Engineer: The target is a bacterial DUF5615 domain-containing protein: MRILLDACVPRGLRRSLAGHDVSTAREMGWNKLPDDLLLGNVSYTFDVLVTVDKSMPFQQRLSSRPFGVILLRARTNRLADLLPLVPALLRALGEIKPGEVREVKA

The starting antibody Fv, numbered sequentially along its heavy (HC) and light (LC) chains, is: VH: QVQLVQSGAEVKKPGASVKVSCKAFGYTSSNYNIHWVRQAPGQGLEWVGWIRPSNGNSKYAQKFQGRVTMTRDTSISTAYMELSRLRSDDTAVYYCARHDLLRTGNYLDVWGQGTMVTVSS VL: DIQMTQSPSSVSASVGDRVTIACRASQDVYGFLNWYQQRPGKAPQLLIYAADKLESGVPSRFSGSGSGTDFTLTINSLQPEDFATYYCQQSVSLPWTFGGGTKLEIK

Predicted structure:
């Protein structure tokens, strides 16, 4: 499964996602793109977008996109606060469908 | 020796369909998309669509929606483009080209040799 | 859709000349701007990607510059093999779109 970590997701989370092909928006050169253009690029490149941006699902019509979105919700967006979500994130990755938005929270 | 080798030239009548193949050599197709770009005689380049061979996902330019289908056969590292209900203005060279999914910047680094499709009575 | 406008449509130049080709996008492409060379009867070949990055094997006399909506391909000291058609292309948004091309002819 090819996974994109949004620019606000700490890149260190990648180490916890063994078994998946993980890239960051920064290393793809997409970290400065408006959300509409970012999602367009995700459509042909990745299976899942992992984000901390609570507003993204409400701003964009994600149900029609050929990828799933996982929204991580923790006390902060720091790696230390996201790491406890990893078991639930890994389960969500195994279940997520195209067009689905799923929230993973503490 | 990365290369894309396309099927040979085709002559078709209006209303027919054409299916062009694009076989990949020298790389693993799972990390690349295949884009299709056409060029009418004496004209510029026009994007037709793309396919991701690893999962079969595709997207087409609006003007071809409903007439084009992109498929692949991963066992032989081959992508296909089928264009139906052909018109005389579909006469063009059709190129396949490779898009690296792991590098920054979206670009077409390897192109097939092109397939001339002629639509005439 | 993002429209790409190239100028000039053609240019005549001599071996050794410096040539500049302009490309304008109808909206910001965030540096996702590529240049291709197409020799007569051949497939296009990538020259420049991400506005200013030279593809492997491309001679250093080629360079790209620009940002936002305005981009330039420069060829320093033209060689006989450089007489071809050049296309810019944006890749920030589907559908990917190409400029109309610039034909570079020997004077």
């Amino acid at each position: 499964m090819r996974i994109l970590l949004d620019a606000c997701v700490p890149r260190g989370l990648r180490r916890s996602l063994a078994g998946h092909d993980v890239s960051t928006a920064r290393e793809m050169g997409w970290n400065k793109l408006p959300d509409d253009l970012l999602l367009g690029n995700v459509s042909y490149t990745f299976d899942v977008l992992v984000t901390v941006d609570k507003s993204m699902p409400f701003q964009q019509r994600l149900s029609s996109r050929p990828f799933g979105v996982i929204l991580l919700r923790a006390r902060t967006n720091r790696l230390a606060d996201l790491l406890p979500l990893v078991p639930a994130l890994l389960r969500a990755l195994g279940e997520i469908k195209p067009g689905e938005v799923r929230e993973v929270k503490a | 020796q990365v290369q894309l080798v396309q099927s040979g030239a085709e002559v078709k009548k209006p209303g027919a369909s054409v299916k062009v193949s694009c076989k990949a050599f020298g790389y693993t197709s799972s990390n690349y998309n295949i884009h299709w770009v056409r060029q009418a005689p004496g004209q510029g380049l026009e994007w037709v669509g793309w396919i991701r061979p690893s999962n079969g996902n595709s997207k087409y330019a609006q003007k071809f929606q409903g007439r084009v289908t992109m498929t692949r056969d991963t066992s032989i590292s081959t992508a296909y483009m089928e264009l139906s209900r052909l018109r005389s203005d579909d006469t063009a060279v059709y190129y396949c080209a490779r898009h690296d999914l792991l590098r920054t910047g979206n670009y077409l680094d390897v192109w097939g040799q092109g397939t001339m499709v002629t639509v005439s009575s | 859709d993002i429209q790409m406008t190239q100028s000039p449509s053609s240019v005549s130049a001599s071996v050794g000349d410096r040539v500049t080709i302009a490309c304008r996008a109808s909206q910001d492409v965030y540096g996702f701007l590529n240049w291709y060379q197409q020799r007569p009867g051949k497939a296009p070949q990538l020259l420049i990607y991400a506005a200013d990055k030279l593809e492997s094997g491309v001679p250093s006399r080629f360079s790209g510059s620009g940002s936002g909506t305005d981009f330039t391909l420069t060829i320093n000291s033209l060689q006989p093999e450089d007489f071809a058609t050049y296309y810019c292309q944006q890749s920030v948004s589907l559908p990917w779109t190409f400029g109309g091309g610039t034909k570079l002819e020997i004077k």

Analyst: Every structure and effect on binding here comes from computation, not experiment.

Engineer: Is tyrosine in place of HC Arg52, with leucine in place of HC Asn106, an upgrade?

Analyst: No, a predicted downgrade. Both new side chains find contacts, but the salt bridge to target Asp47 disappears, as do the hydrogen bonds from HC Asn106 and LC Val92 to target Asn41. The added packing apparently cannot repay those polar losses.

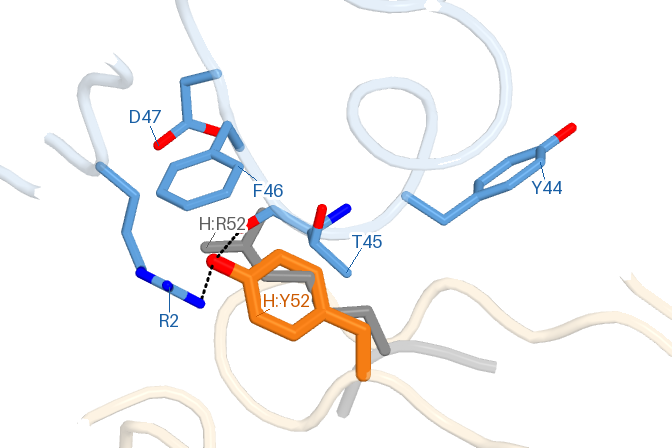
Tyrosine (orange) in place of HC Arg52 (gray), with target residues including Arg2 and Asp47 (blue). Here and below, any dashes link polar atoms that lie close in one sampled model; the text goes by what most predictions agree on, which may be fewer bonds.

Engineer: Could tryptophan in place of HC Asn33 and phenylalanine in place of LC Tyr30 give a tighter hold?

Analyst: No, the modelled hold stays similar. Tryptophan keeps the hydrogen bond to the backbone of target Tyr44. Phenylalanine still covers target Leu33, Pro34 and Leu37, suggesting that this hydrophobic patch needs no hydroxyl.

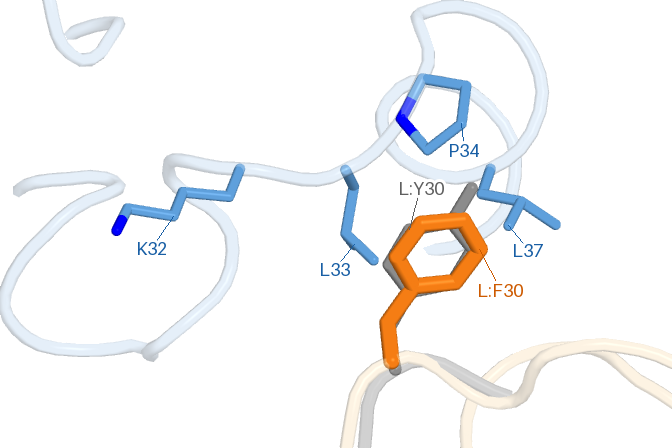
Phenylalanine in place of LC Tyr30, with target Leu33, Pro34 and Leu37.

Engineer: Would swapping the incumbent for a mutant with threonine in place of HC Gly105 and arginine in place of LC Phe32 improve our hit?

Analyst: No, a predicted setback. Arginine trades ring packing against target Trp30 for a hydrogen bond to the backbone of target Gly29. Threonine finds no lasting partner, and LC Val92 loses its bond to target Asn41.

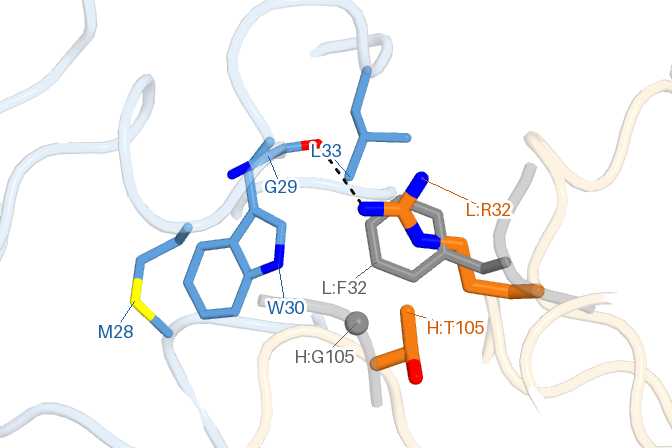
Arginine in place of LC Phe32 and threonine in place of HC Gly105, with target Met28, Gly29 and Trp30.

Engineer: Does serine in place of LC Pro95 reduce the hold?

Analyst: No, the computed hold is essentially unaffected. Serine grazes target Tyr44, where proline had no stable contact. Contacts appear elsewhere, including a backbone hydrogen bond from LC Ser93 to that tyrosine, but bring no clear benefit.

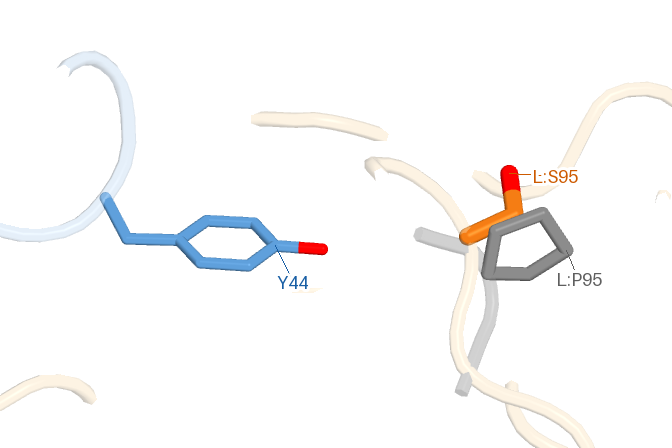
Serine in place of LC Pro95, with target Tyr44.

Engineer: What consequence does valine in place of LC Tyr30, with tyrosine in place of LC Val92, have for binding?

Analyst: Predicted binding becomes far weaker. The mutant cannot be placed reliably, so its contacts are unknown. Valine may be too small to cover target Leu33, Pro34 and Leu37, or tyrosine may disturb the backbone bond to target Asn41.

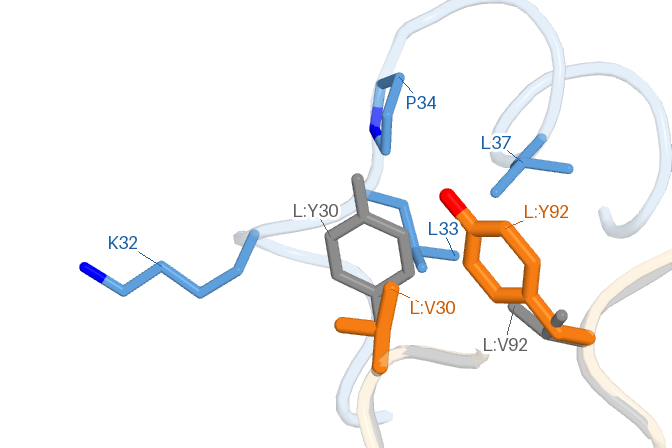
Valine in place of LC Tyr30 and tyrosine in place of LC Val92, overlaid on the earlier pose, with target Leu33, Pro34 and Leu37.

Engineer: Is aspartate in place of HC Asn106 an upgrade?

Analyst: No, a large predicted downgrade, with no trustworthy bound arrangement. Asparagine hydrogen-bonds to target Asn41 and lies against target Tyr44. Aspartate has nearly the same shape, so the likely problem is burying a charge or losing a hydrogen-bond donor.

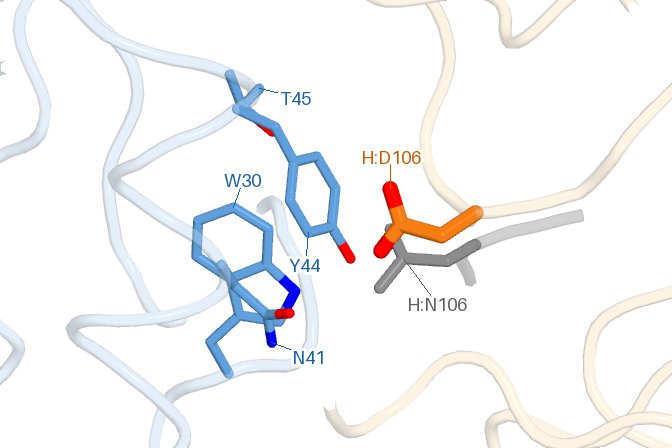
Aspartate in place of HC Asn106, with target Trp30, Asn41 and Tyr44.

Engineer: Could threonine in place of HC Ser30 and proline in place of HC Gly105 tighten the hold?

Analyst: No, the expected hold stays similar. Serine has no steady partner, glycine only brushes target Met28, and neither replacement engages the target. The starting design remains the incumbent.

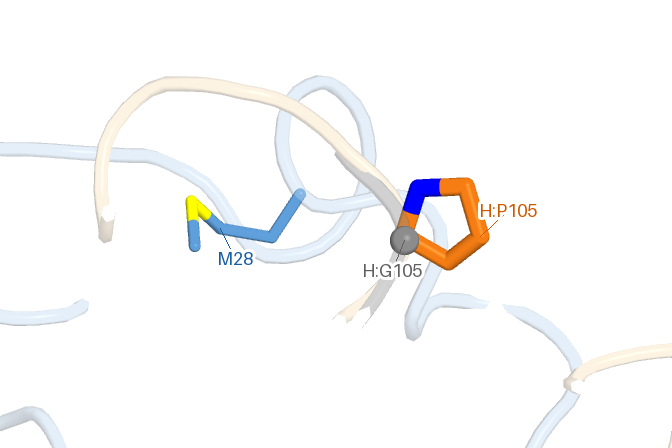
Proline in place of HC Gly105, with target Met28.

Engineer: Would tryptophan in place of HC Leu102 and aspartate in place of LC Tyr30 improve our hit?

Analyst: No, a severe predicted setback, and the binding geometry is uncertain. Aspartate plausibly suits the hydrophobic patch around target Leu33 poorly. The leucine only skims target Arg2 and Asp21, but a bulky tryptophan there could also contribute.

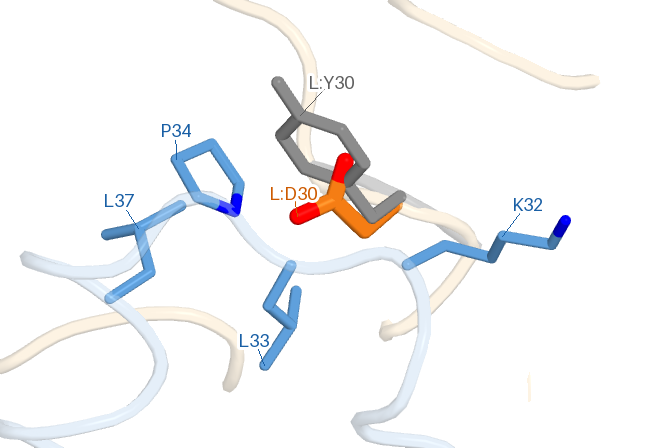
Aspartate in place of LC Tyr30, overlaid on the earlier pose, with target Leu33, Pro34 and Leu37.

Engineer: Does leucine in place of HC Asn57 reduce the hold?

Analyst: No, the modelled hold becomes firmer, and this mutant is now the incumbent. Asparagine hardly reaches target Pro66, whereas leucine rests against it, probably a better match for that nonpolar ring. HC Arg52 also gains a hydrogen bond to the backbone of target Phe46.

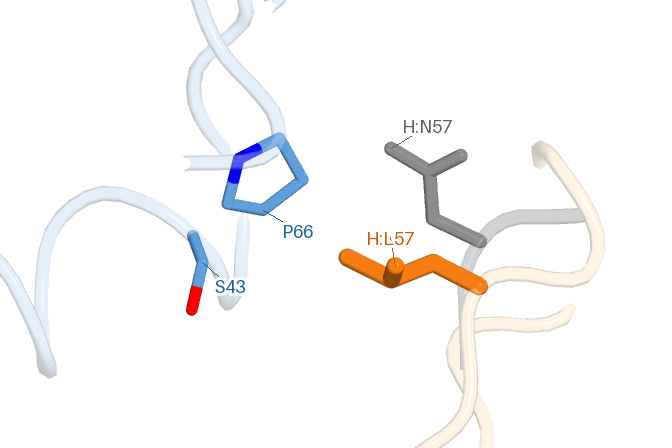
Leucine in place of HC Asn57, with target Ser43 and Pro66.

Engineer: What follows from glutamine in place of HC Arg52 and isoleucine in place of HC Leu101?

Analyst: Predicted binding becomes weaker. Glutamine gives up the salt bridge to target Asp47 and hydrogen bonds to the target backbone at Ser43, Thr45 and Phe46. Isoleucine keeps target Thr45 while exchanging target Tyr44 for Arg2. Losing arginine seems the likelier cause, though it is not isolated.

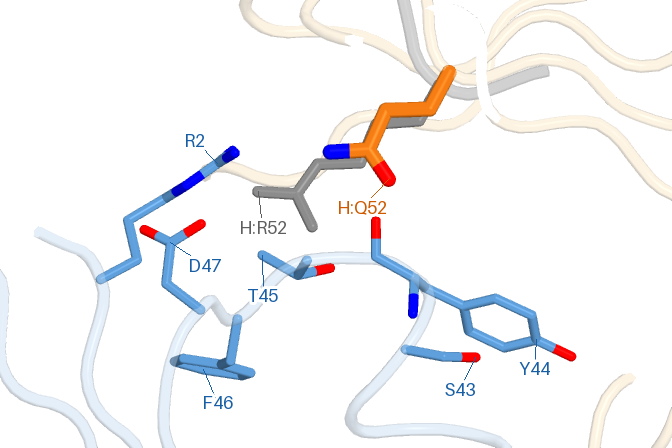
Glutamine in place of HC Arg52, with target Ser43, Thr45, Phe46 and Asp47.

Engineer: Is tyrosine in place of HC Arg52, with leucine in place of LC Tyr30, an upgrade?

Analyst: No, a steep predicted downgrade. No dependable complex emerges to show new contacts. Removing both the salt bridge to target Asp47 and the ring over target Leu33, Pro34 and Leu37 may loosen separate anchors at once.

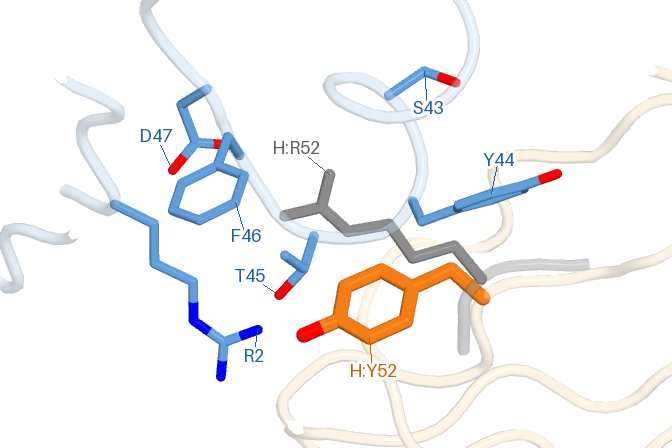
Tyrosine in place of HC Arg52, overlaid on the earlier pose, with target Arg2, Thr45 and Asp47.

Engineer: Could phenylalanine in place of HC His99 and isoleucine in place of LC Val92 give a tighter hold?

Analyst: No, a looser hold is predicted. Phenylalanine meets target Tyr44 as histidine does, and isoleucine adds packing with target Leu33 and Leu37 while keeping its backbone bond. These contacts don't explain the drop, though elsewhere HC Asn106 leaves target Tyr44 and HC Arg52 loses its bond to target Phe46.

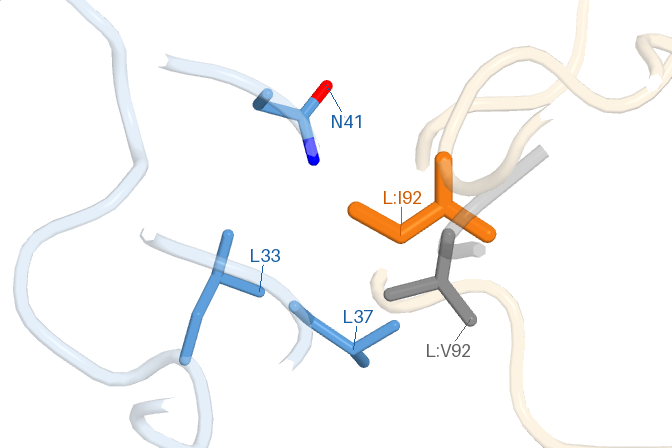
Isoleucine in place of LC Val92, with target Leu33, Leu37 and Asn41.

Engineer: Would tryptophan in place of HC His99 and proline in place of HC Gly105 improve on the incumbent?

Analyst: Yes, a predicted improvement, and both carry forward. The larger ring lies against target Trp30 and Thr45 instead of Tyr44, while proline grazes target Met28. HC Asn106 gains a hydrogen bond to target Trp30, although it and LC Trp96 lose packing with target Tyr44. Proline's earlier neutral pairing hints that tryptophan matters more, but they may cooperate.

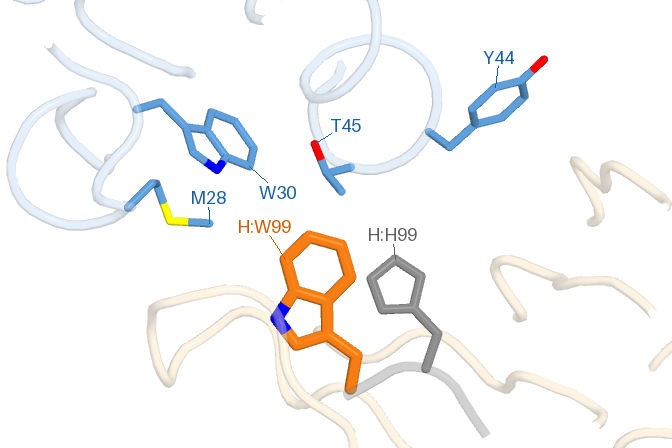
Tryptophan in place of HC His99, with target Trp30, Tyr44 and Thr45.

Engineer: Does aspartate in place of HC Asn33 reduce the hold?

Analyst: Yes, the computed hold is greatly reduced. Aspartate gains a salt bridge to target Arg2 but loses the hydrogen bond to the backbone of target Tyr44, and HC Leu57 parts from target Pro66. Asparagine and tryptophan can both donate that bond and aspartate cannot, so a donor probably matters more than charge pairing here.

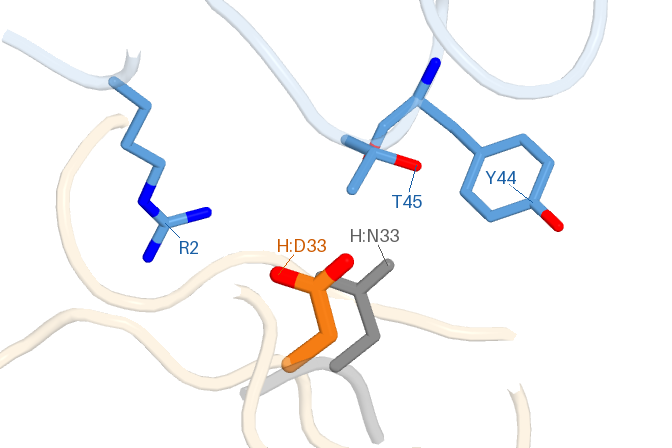
Aspartate in place of HC Asn33, with target Arg2 and Tyr44.

Engineer: What do glycine in place of HC Leu101 and tyrosine in place of LC Phe32 do to binding?

Analyst: Modelled binding becomes weaker. Glycine has no side chain to fill leucine's space against target Arg2 and Thr45. Tyrosine stays against target Trp30 and Leu33 and adds hydrogen bonds to the target backbone, so the missing leucine is the more plausible cause.

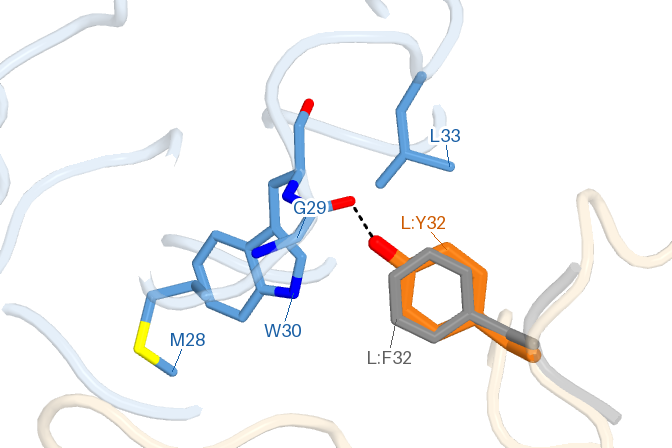
Tyrosine in place of LC Phe32, with target Gly29, Trp30 and Leu33.

Engineer: Is lysine in place of LC Ser93 an upgrade?

Analyst: No, more of a predicted sidegrade, so the incumbent stays. The longer lysine lies along target Leu37, which serine scarcely reaches, but that extra contact appears to add little.

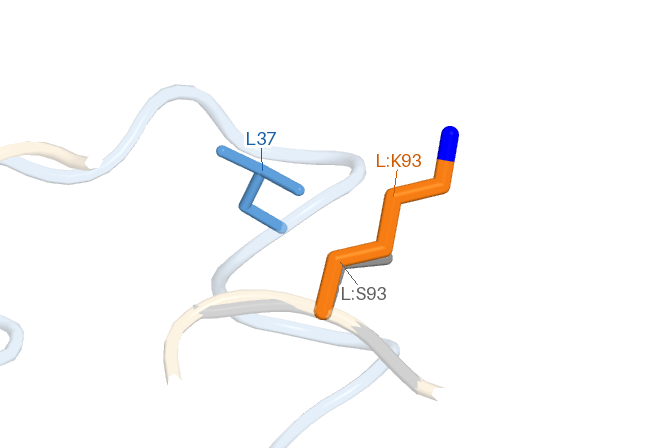
Lysine in place of LC Ser93, with target Leu37.

Engineer: Could alanine in place of HC Tyr107, together with lysine in place of LC Ser93, tighten the hold?

Analyst: Yes, a tighter hold is predicted, and both are kept. Lysine again meets target Leu37, but since it changes little alone, alanine makes the difference, by itself or with lysine. Neither tyrosine nor alanine has a steady target contact, so the effect is probably indirect, perhaps through a loop shift. HC Tyr32 and HC Asn33 gain hydrogen bonds to target Arg2, and HC Leu101 reaches target Phe46, while HC Thr104 leaves target Glu27.

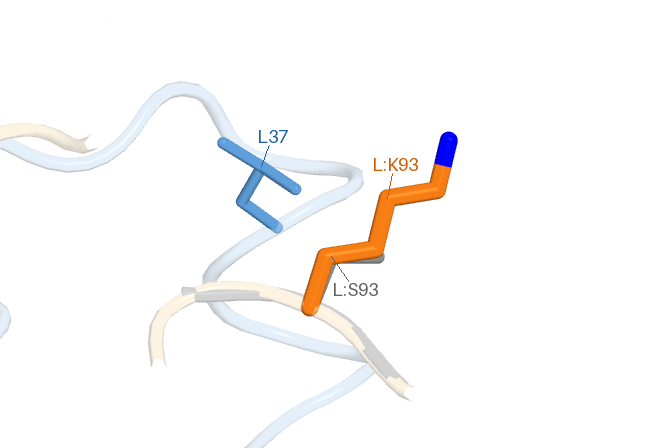
Lysine in place of LC Ser93, with target Leu37.

Engineer: Which design is best overall?

Analyst: This incumbent, predicted to bind far better than the start. It carries HC Leu57, Trp99, Pro105 and Ala107, plus LC Lys93: VH: QVQLVQSGAEVKKPGASVKVSCKAFGYTSSNYNIHWVRQAPGQGLEWVGWIRPSNGLSKYAQKFQGRVTMTRDTSISTAYMELSRLRSDDTAVYYCARWDLLRTPNALDVWGQGTMVTVSS VL: DIQMTQSPSSVSASVGDRVTIACRASQDVYGFLNWYQQRPGKAPQLLIYAADKLESGVPSRFSGSGSGTDFTLTINSLQPEDFATYYCQQSVKLPWTFGGGTKLEIK

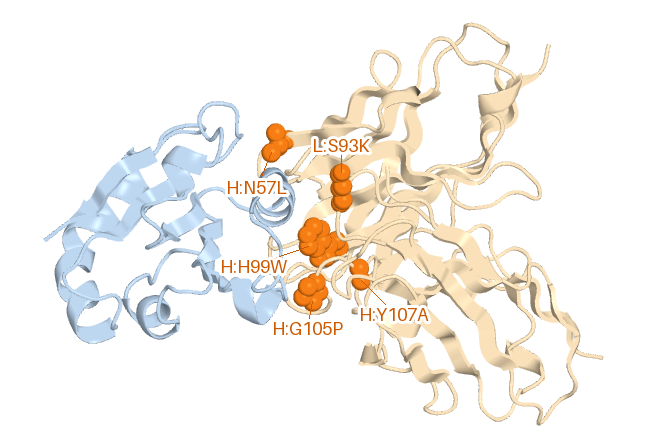
The final complex, with the target pale blue, the binder pale orange and side chains that differ from the start as orange spheres.

Engineer: What does this target want from a binder?

Analyst: The predictions favor specific polar partners: arginine at HC 52 for target Asp47, a neutral hydrogen-bond donor at HC 33 for the backbone of target Tyr44, and asparagine at HC 106 for target Trp30 and Asn41. The backbone of LC Val92 also bonds to target Asn41.

Around these, they favor aromatic rings at LC 30 and LC 32 over target Trp30, Leu33, Pro34 and Leu37. HC Trp99, paired with HC Pro105, covers target Trp30 and Thr45, and HC Leu101 covers target Arg2, Thr45 and Phe46. HC Trp50, HC Leu57 and LC Leu94 end up against target Tyr44. A small residue at HC 107 is favored, at least alongside LC Lys93.

They argue against aspartate at HC 33 or HC 106 and, less directly because those replacements come in pairs, against removing HC Arg52, HC Leu101 or the rings at LC 30 and LC 32. Extra contacts alone, even a salt bridge, do not ensure better predicted binding.